Reading an antibody interface one mutant at a time: an Fv against a Ruegeria integrase

The target is an integrase from the bacterium Ruegeria, possibly a single domain of it. Integrases are enzymes that cut and join DNA to insert one piece into another. The binder is an antibody Fv, a heavy and a light variable domain. Everything below is computed: the complexes are predicted structures, the outcomes are judged from those predictions, and no binding has been measured.

Target sequence: MTEHHETSAHYKRVLFTLGRYRVAVCKDDLQWLFQQRVTVRTCAGARWRNLGYCTTRNALLRFQHRFLGVSSPELAALPDTFKAGGWN

Starting design, heavy then light chain: VH: EVQLLESGGGLVQPGGSLRLSCAASGFTFSYIAMSWVRQAPGKGLEWVSAISDSGGSTYYADSVKGRFTISRDNSKNTLYLQMNSLRDEDTAVYYCAKVLGDSNNYYFADWGQGTLVTVSS VL: DIQMTQSPSSLSASVGDRVTITCQASQDNDSYLNWYQQRPGKAPKLLIFEDDALQTGVPSRFSGSGSGTDFTFTISSLQPEDIATYYCQQSYNGITTFGQGTKLEIK

Structure prediction before any mutation:
């Protein structure tokens, strides 16, 4: 079992976490993921559910408002669009 | 701070119509789903309807489907409930609520103080 | 259709008591459960969201737990201001359902 699954609790490419939500970079380095922590165990041990796949900060902002009702400095610090290899 | 102010309640005859409004402030209204929840005197909470942030998706309890229409005007930060063919059992305090989550997992983060609708002969 | 059954329907307890209210969903839709407080004459207020997360400004004596179809709400040490009716709530496929409520009174 590898920790490269995007829904794993141990996935490495997480940009930030806000409560039960996080923003990560997809495994193929193509887009941001907006994810929600879940309590239901899966057979792969995944602890997160994908809610959105975003190539723009504005799309992430809409997801964050929908689920958290607020903006955040972490999201504001992202570039306007996803850029491979530049998120670190 | 989030503020939700319902208006438009009152006394109406069975079969009549009434339109409720909810003025919202303190958050980006166009990004946030909204809902109506009601409570008959001395009774529990009953969900009525919900609407997505854009207004593109609407949902209704079976008890009001076909008679009530939820809508929103994002340019005016206002949520509406058009109630037609009113019945005695529609008598309740109607609450406007700010919704967080998606269609499969949502909850009511903030509530207005309610407006009373009385349907009586 | 989700049906939510709360137990008990009413409860009387003393200040300082641990209070437990349960909520059972008729089916498991992998949905979170939420808890609300409604004091007499007031609008409802969110206390616990997404099973166990405490809403901002809510005292730490309130907590939620459970999963699947069986959920528990706890007040660790009852205070006089906790007189209220408590509701559980779940949503799925656009539809939401509240439990019937639990009326809590102080002895």
């Amino acid at each position: 079992m590898t920790e490269h699954h995007e829904t794993s609790a141990h996935y490495k490419r997480v940009l930030f976490t806000l409560g039960r939500y996080r923003v990560a970079v997809c495994k193929d380095d193509l887009q941001w993921l907006f994810q929600q922590r879940v309590t239901v165990r899966t057979c792969a041990g995944a602890r997160w559910r994908n809610l959105g796949y975003c190539t723009t900060r504005n799309a992430l902002l809409r997801f964050q408002h929908r689920f958290l009702g607020v903006s955040s400095p972490e999201l504001a610090a992202l570039p306007d669009t996803f850029k491979a290899g530049g998120w670190n | 701070e989030v503020q939700l102010l319902e208006s438009g309640g009152g006394l109406v005859q069975p079969g009549g119509s009434l339109r409720l409004s909810c003025a919202a402030s303190g958050f980006t209204f166009s990004y946030i789903a909204m809902s109506w929840v009601r409570q008959a005197p001395g009774k529990g909470l009953e969900w009525v309807s919900a609407i997505s942030d854009s207004g593109g998706s609407t949902y209704y309890a079976d008890s009001v489907k076909g008679r009530f229409t939820i809508s929103r005007d994002n340019s005016k930060n206002t949520l509406y409930l058009q109630m037609n063919s009113l019945r005695d059992e529609d008598t309740a305090v109607y609450y406007c609520a700010k919704v967080l989550g998606d269609s499969n997992n949502y909850y009511f983060a903030d509530w207005g103080q309610g407006t009373l609708v009385t349907v009586s002969s | 259709d989700i049906q939510m059954t709360q137990s008990p329907s009413s409860l009387s307890a003393s200040v300082g008591d641990r209070v437990t209210i349960t909520c059972q969903a008729s089916q498991d839709n992998d949905s979170y459960l939420n808890w609300y407080q409604q004091r007499p004459g007031k609008a409802p207020k969110l206390l616990i969201f997404e099973d166990d997360a405490l809403q901002t400004g809510v005292p730490s004596r309130f907590s939620g737990s459970g999963s699947g179809t069986d959920f528990t709400f706890t007040i660790s040490s009852l205070q006089p201001e906790d007189i209220a009716t408590y509701y559980c709530q779940q949503s799925y496929n656009g539809i939401t359902t509240f439990g019937q409520g639990t009326k809590l009174e102080i002895k």

Numbering runs sequentially along each chain. Binder residues are always labelled heavy or light; the others belong to the target.

The site on the target is rich in arginine. Arg20, Arg37, Arg41 and Arg49 lie on strands and loops with Tyr21 and Gln36, while Arg62 and Arg66 share a helical stretch with Leu61, His65, Phe67 and Leu68. In the starting model, the light chain covers the first group: light Asp30 pairs with Arg49, light Glu50 and Asp52 pair with Arg20, and light Tyr32 lies on Arg20 and Gln36. The heavy chain covers the second: heavy Tyr31 rests on Leu61, Arg62 and His65, heavy Leu100 meets Leu68 and Gly69, and the backbone of heavy Gly101 hydrogen-bonds with that of Arg66.

The first mutant combines heavy N105Q with light E50L. Heavy Asn105, in CDR-H3, only grazes Arg49, while light Glu50, in CDR-L2, holds Arg20 by a salt bridge and also hydrogen-bonds to Tyr21. Binding is predicted to improve over the starting design, so this mutant becomes the running best. Heavy Gln105 now hydrogen-bonds to Gln36, probably helped by its longer side chain. Light Leu50 keeps its backbone hydrogen bond to Arg20 but loses the salt bridge, so the contacts don't show that this mutation helps.

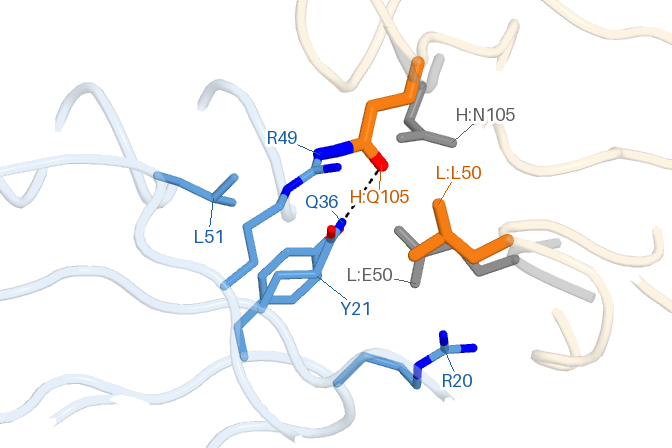
Close-up of light E50L and heavy N105Q, with the old side chains in gray, the new ones in orange and target residues Arg20, Tyr21, Gln36, Arg49 and Leu51 in blue. Here and below, any dashes link polar atoms that lie close in one sampled model; the text counts only contacts that most of the models share.

The next mutant carries heavy Y107R and light L50E, which returns light position 50 to glutamate. Heavy Tyr107 lightly touches Tyr21 and Phe67; light Leu50 lies against Arg20. The predicted consequence for complex formation is a gain, and this mutant is the new running best. The side chain of heavy Arg107 hydrogen-bonds to the backbone of Phe67, and light Glu50 regains its salt bridge with Arg20 while reaching Tyr21 and Gln36. An acid facing an arginine is a likely contributor, though the two mutations are not separated.

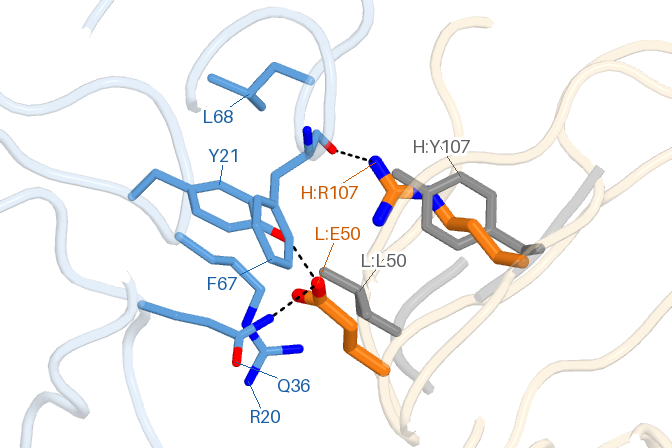
Close-up of light L50E and heavy Y107R beside target residues Arg20, Tyr21, Gln36, Phe67 and Leu68.

Next come heavy G101T, light Y32L and light F49S. Heavy Gly101 makes its backbone pairing with Arg66, light Tyr32 lies on Gln36 and Arg41 and hydrogen-bonds to the backbone of Arg37, and light Phe49, a framework residue, just reaches Arg20. In this mutant, target binding is predicted to be greatly diminished, and the running best stands. The model does not place the complex reliably, so there are no new contacts to read. Losing the aromatic ring at light 32 may matter, but three mutations share the result.

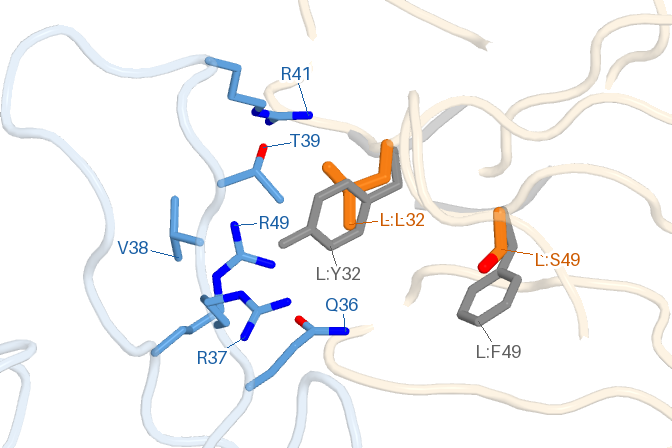
Close-up of light Y32L and light F49S, the variant laid onto the earlier design's pose, with target residues Gln36, Arg37, Val38, Thr39, Arg41 and Arg49.

Heavy D53Y is now paired with light D30E. In the running best, heavy Asp53, in CDR-H2, forms salt bridges with Arg62 and Arg66, and light Asp30 forms one with Arg41. The variant's predicted binding falls far below the running best, which is kept. Heavy Tyr53 still lies on Arg66 but has no charge to offer, a probable cost between two arginines. Light Glu30 keeps the charge yet hardly meets Arg41.

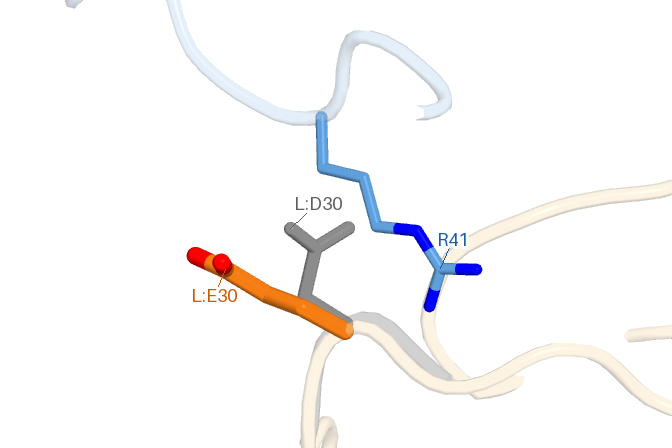
Close-up of light D30E with target residue Arg41, the old binder laid onto the new pose.

Heavy Y31N, heavy Q105F and light Y32E form the next mutant. Heavy Tyr31 covers Leu61, Arg62 and His65, heavy Gln105 hydrogen-bonds to Gln36 and rests on Phe67, and light Tyr32 keeps the contacts described above. With the running best as the baseline, these mutations are predicted to lower affinity for the target sharply, and they are dropped. No dependable arrangement emerges, so the replacements cannot be judged singly. Two aromatic residues are lost at once, which plausibly strips away contact surface.

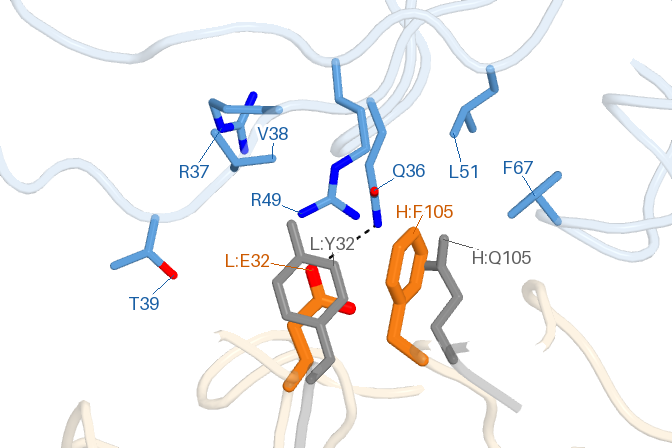
Close-up of heavy Q105F and light Y32E near target residues Gln36, Arg37, Val38, Thr39, Arg49, Leu51 and Phe67.

Heavy S30G and light A53S are milder changes. Heavy Ser30 gives a backbone hydrogen bond to Arg62, and light Ala53 sits against Arg20. Binding is predicted to hold about steady, and the running best is unchanged. Heavy Gly30 keeps the same hydrogen bond, as might be expected of a contact made by the backbone. Light Ser53 touches Arg20 less, and light Glu50 loses its hydrogen bond to Gln36, with little apparent effect.

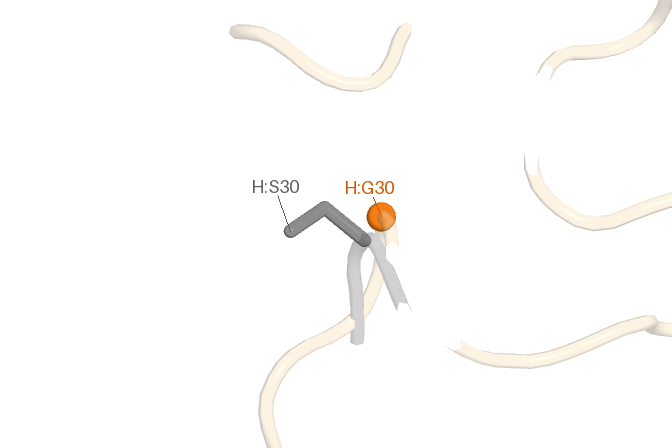
Close-up of heavy S30G, with no target residue near enough to be drawn.

Heavy T28P is joined by light D52A. Heavy Thr28 only brushes His65, whereas light Asp52 forms a salt bridge with Arg20. The predicted consequence for complex formation is a loss, and the running best stays. Heavy Pro28 actually gains contact with His65, but light Ala52 has no steady partner on the target. The missing negative charge beside Arg20 is the likelier cause.

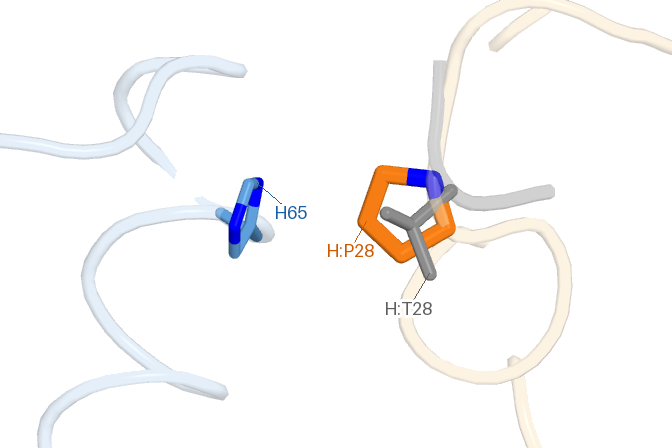
Close-up of heavy T28P and target residue His65.

Heavy S30Y and heavy D53Y change two neighbouring loops. Heavy Ser30 has its backbone hydrogen bond to Arg62, and heavy Asp53 its salt bridges with Arg62 and Arg66. In this mutant, target binding is predicted to be strongly diminished, so neither mutation is carried forward. The modelled complex is too uncertain to show what either tyrosine does. Removing the acid facing two arginines is a reasonable suspect.

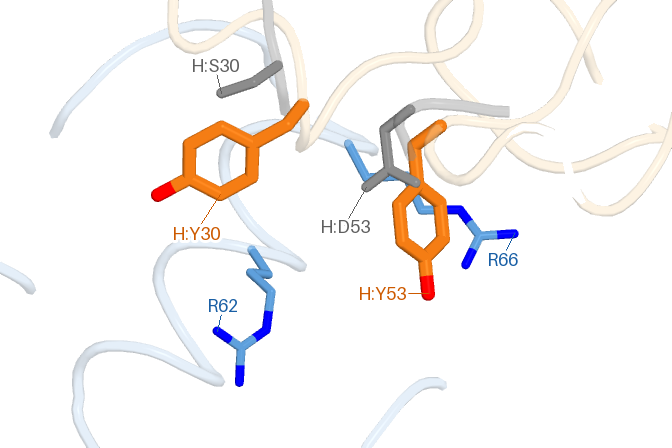
Close-up of heavy D53Y and heavy S30Y with target residues Arg62 and Arg66.

Heavy Y31F comes with heavy L100E. Heavy Tyr31 covers Leu61, Arg62 and His65, and heavy Leu100, in CDR-H3, lies against Phe67, Leu68 and Gly69. The variant's predicted binding is far weaker than that of the running best, which remains. Its pose is unreliable. A charged glutamate in place of leucine probably suits Phe67 and Leu68 poorly, although the part played by heavy Phe31 is unresolved.

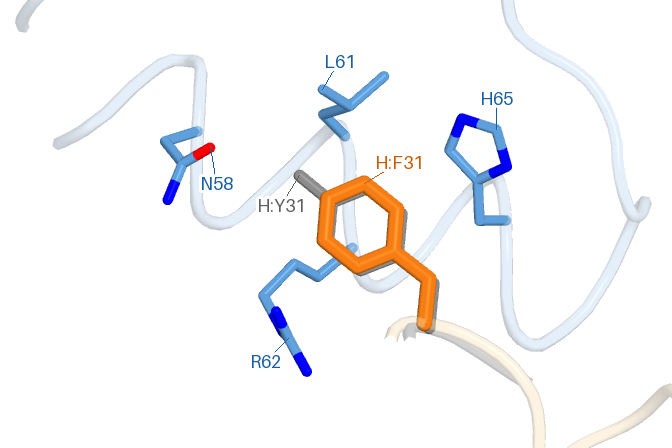
Close-up of heavy Y31F, the variant laid onto the earlier design's pose, with target residues Asn58, Leu61, Arg62 and His65.

The next mutant holds heavy R107W, light Y32I and light E50R. Heavy Arg107 hydrogen-bonds to the backbone of Phe67, light Tyr32 touches Gln36, Arg41 and Arg37, and light Glu50 pairs with Arg20. With the running best as the baseline, the trio is predicted to lower affinity by a wide margin, and it is set aside. The model settles on no trustworthy contacts. Light Arg50 would bring positive charge towards Arg20, a likely source of repulsion.

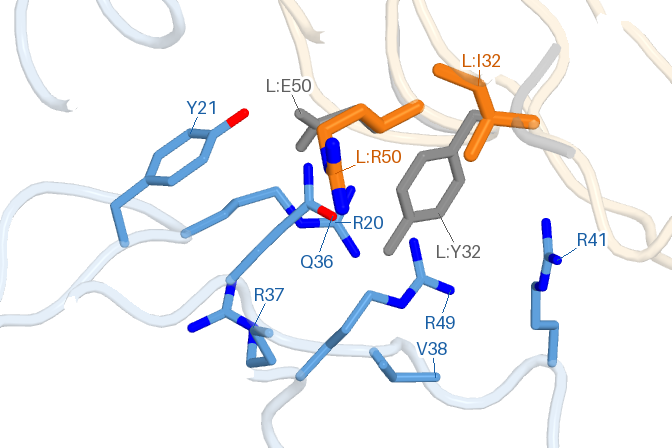
Close-up of light E50R and light Y32I, the variant laid onto the earlier design's pose, with target residues Arg20, Tyr21, Gln36, Arg37, Val38, Arg41 and Arg49.

Light S31A and light Y32F are neighbours in CDR-L1. Light Ser31 gives a backbone hydrogen bond to Arg41; light Tyr32 has its ring contacts and its hydrogen bond to the backbone of Arg37. Binding is predicted to stay about level, and the running best is retained. Light Ala31 loses its contact, and light Phe32 gives up the hydrogen bond but lies on Arg20 and Gln36. The aromatic ring may therefore matter more than the hydroxyl.

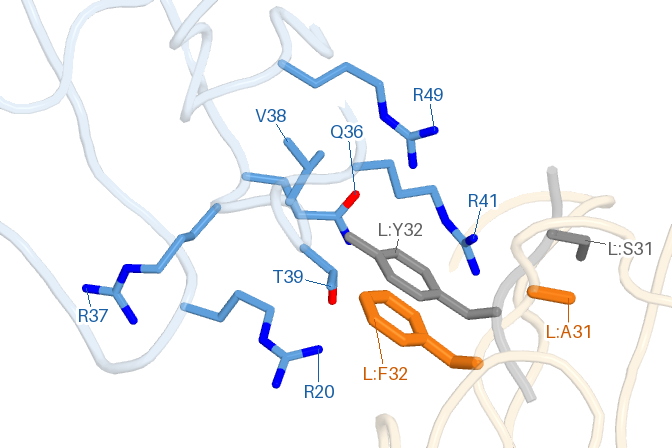
Close-up of light Y32F and light S31A with target residues Arg20, Gln36, Arg37, Val38, Thr39, Arg41 and Arg49.

Heavy S30A, heavy D53S and light Y32K come together next. They replace the heavy Ser30 contact with Arg62, the heavy Asp53 salt bridges with Arg62 and Arg66, and the light Tyr32 ring. The predicted consequence for complex formation is again a loss, and the running best holds. Heavy Ala30 and heavy Ser53 make no steady contact, and light Lys32 only skims Thr39. Losing an acid while adding a positive charge probably fits this basic surface badly.

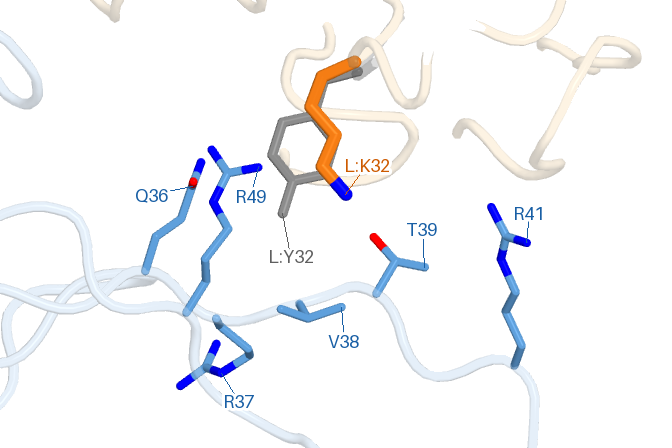
Close-up of light Y32K with target residues Gln36, Arg37, Val38, Thr39, Arg41 and Arg49.

Heavy L100Y is combined with light D52W. Heavy Leu100 rests on Phe67, Leu68 and Gly69; light Asp52 pairs with Arg20. In this mutant, target binding is predicted to be heavily diminished, and the running best is kept. The prediction gives no firm interface. Light Trp52 cannot supply the lost charge, and the bulkier heavy Tyr100 may not fit where leucine did.

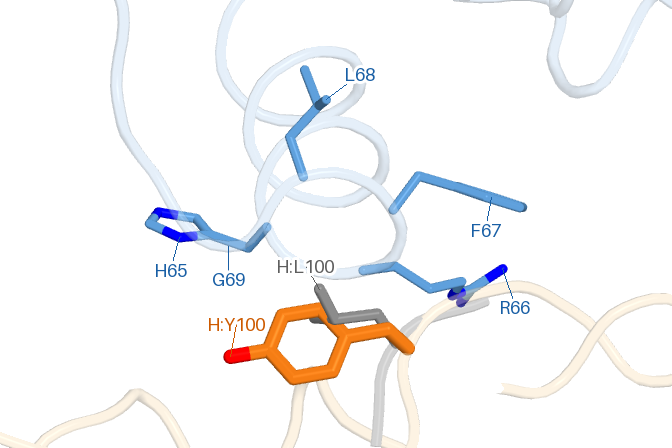
Close-up of heavy L100Y with target residues His65, Arg66, Phe67, Leu68 and Gly69.

Heavy D53R and light D30S both remove an acid. Heavy Asp53 bridges to Arg62 and Arg66, and light Asp30 to Arg41. The variant is predicted to bind far less well than the running best, which stays in place. Heavy Arg53 now sits close to Arg66, like charge near like, and light Ser30 finds no steady partner. Repulsion and lost salt bridges are both probable contributors.

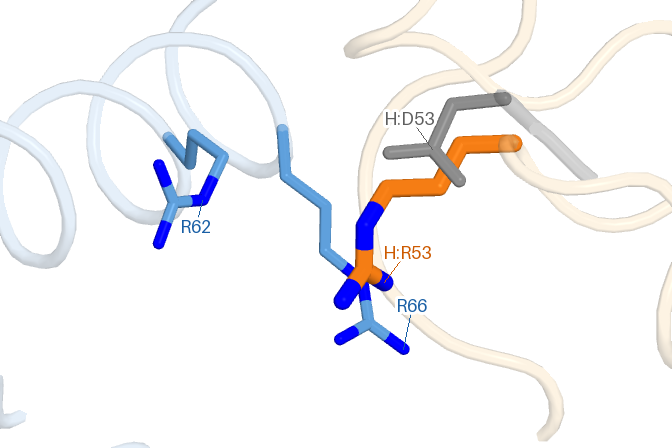
Close-up of heavy D53R with target residues Arg62 and Arg66.

Heavy S30Y, heavy I32L and light Y32F make up the next mutant. Heavy Ser30 contacts Arg62 through its backbone, heavy Ile32 lies on His65, and light Tyr32 has its familiar contacts. With the running best as the baseline, this set is predicted to raise affinity for the target, and it becomes the new running best. Heavy Tyr30 keeps the backbone hydrogen bond and adds side-chain contact with Arg62, a plausible benefit of its larger ring. Heavy Leu32 touches His65 and Arg66 only lightly, and light Phe32 lies on Arg20 and Gln36.

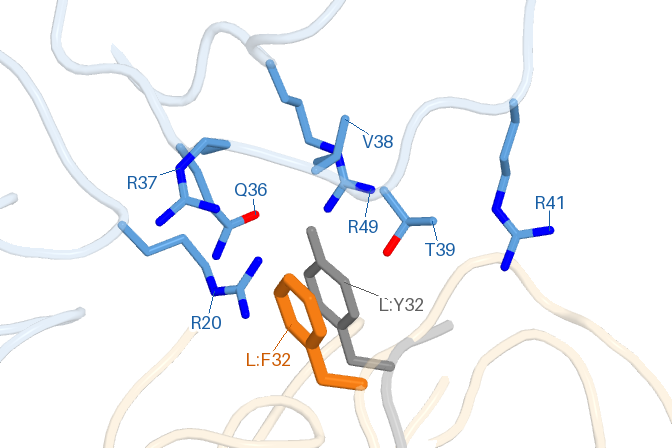
Close-up of light Y32F with target residues Arg20, Gln36, Arg37, Val38, Thr39, Arg41 and Arg49.

Light S31A and light L33V are tested on this design. Neither light Ser31 nor light Leu33 has a steady contact with the target. Binding is predicted to be about the same, so the mutations are not adopted. Light Ala31 and light Val33 make no steady contact either, which agrees with the small effect.

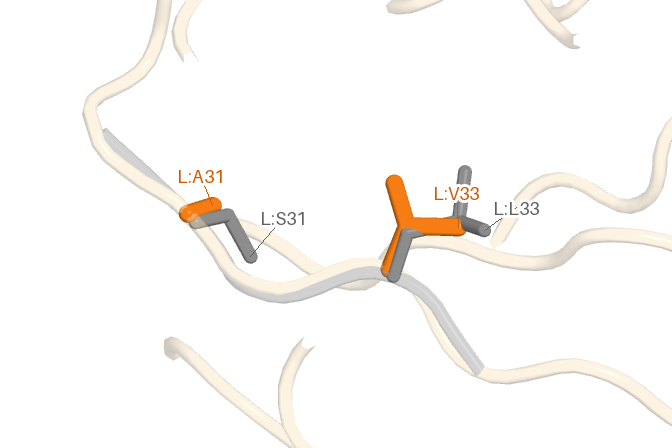
Close-up of light S31A and light L33V, with no target residue near enough to be drawn.

The overall best is therefore the mutant with heavy S30Y, heavy I32L and light Y32F, which also carries heavy N105Q and heavy Y107R. It is predicted to bind far better than the starting design.

Final design, heavy then light chain: VH: EVQLLESGGGLVQPGGSLRLSCAASGFTFYYLAMSWVRQAPGKGLEWVSAISDSGGSTYYADSVKGRFTISRDNSKNTLYLQMNSLRDEDTAVYYCAKVLGDSNQYRFADWGQGTLVTVSS VL: DIQMTQSPSSLSASVGDRVTITCQASQDNDSFLNWYQQRPGKAPKLLIFEDDALQTGVPSRFSGSGSGTDFTFTISSLQPEDIATYYCQQSYNGITTFGQGTKLEIK

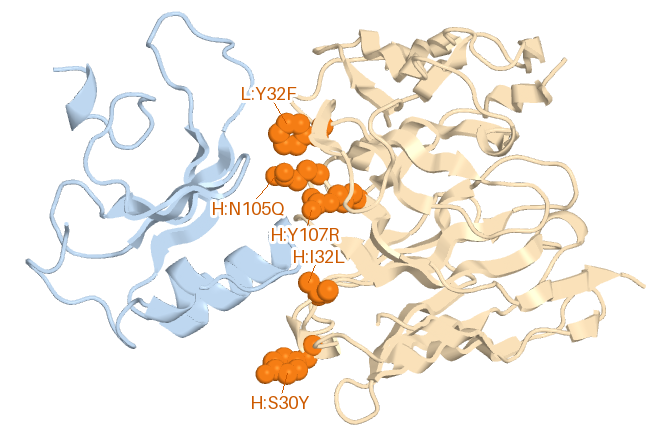
The whole final complex, with the target in pale blue, the binder in pale orange and the side chains that differ from the start as orange spheres.

What this target wants, as far as the predictions show, is negative charge placed against its arginines. They favor aspartate at heavy 53, facing Arg62 and Arg66: tyrosine, serine and arginine there all come with losses. Heavy S30Y appears in both a losing and a winning mutant, which points further at heavy D53Y in the losing one. Aspartate at light 52, against Arg20, also looks worth keeping. Glutamate at light 50 suits Arg20 and Tyr21, though leucine there once accompanied a gain. Aspartate at light 30 is probably useful, but its changes always came with changes at heavy 53.

Light 32 favors an aromatic ring. Phenylalanine is tolerated, while leucine, isoleucine, glutamate and lysine all appear in weaker mutants. On the heavy chain, the predictions favor keeping Tyr31, Leu100 and Gly101, with Gln105 and Arg107 reaching Gln36 and Phe67; the evidence against their replacements comes only from combined mutations. Light 31 seems free to vary. Above all, the predictions advise against adding positive charge near the arginines or removing several contact residues at once.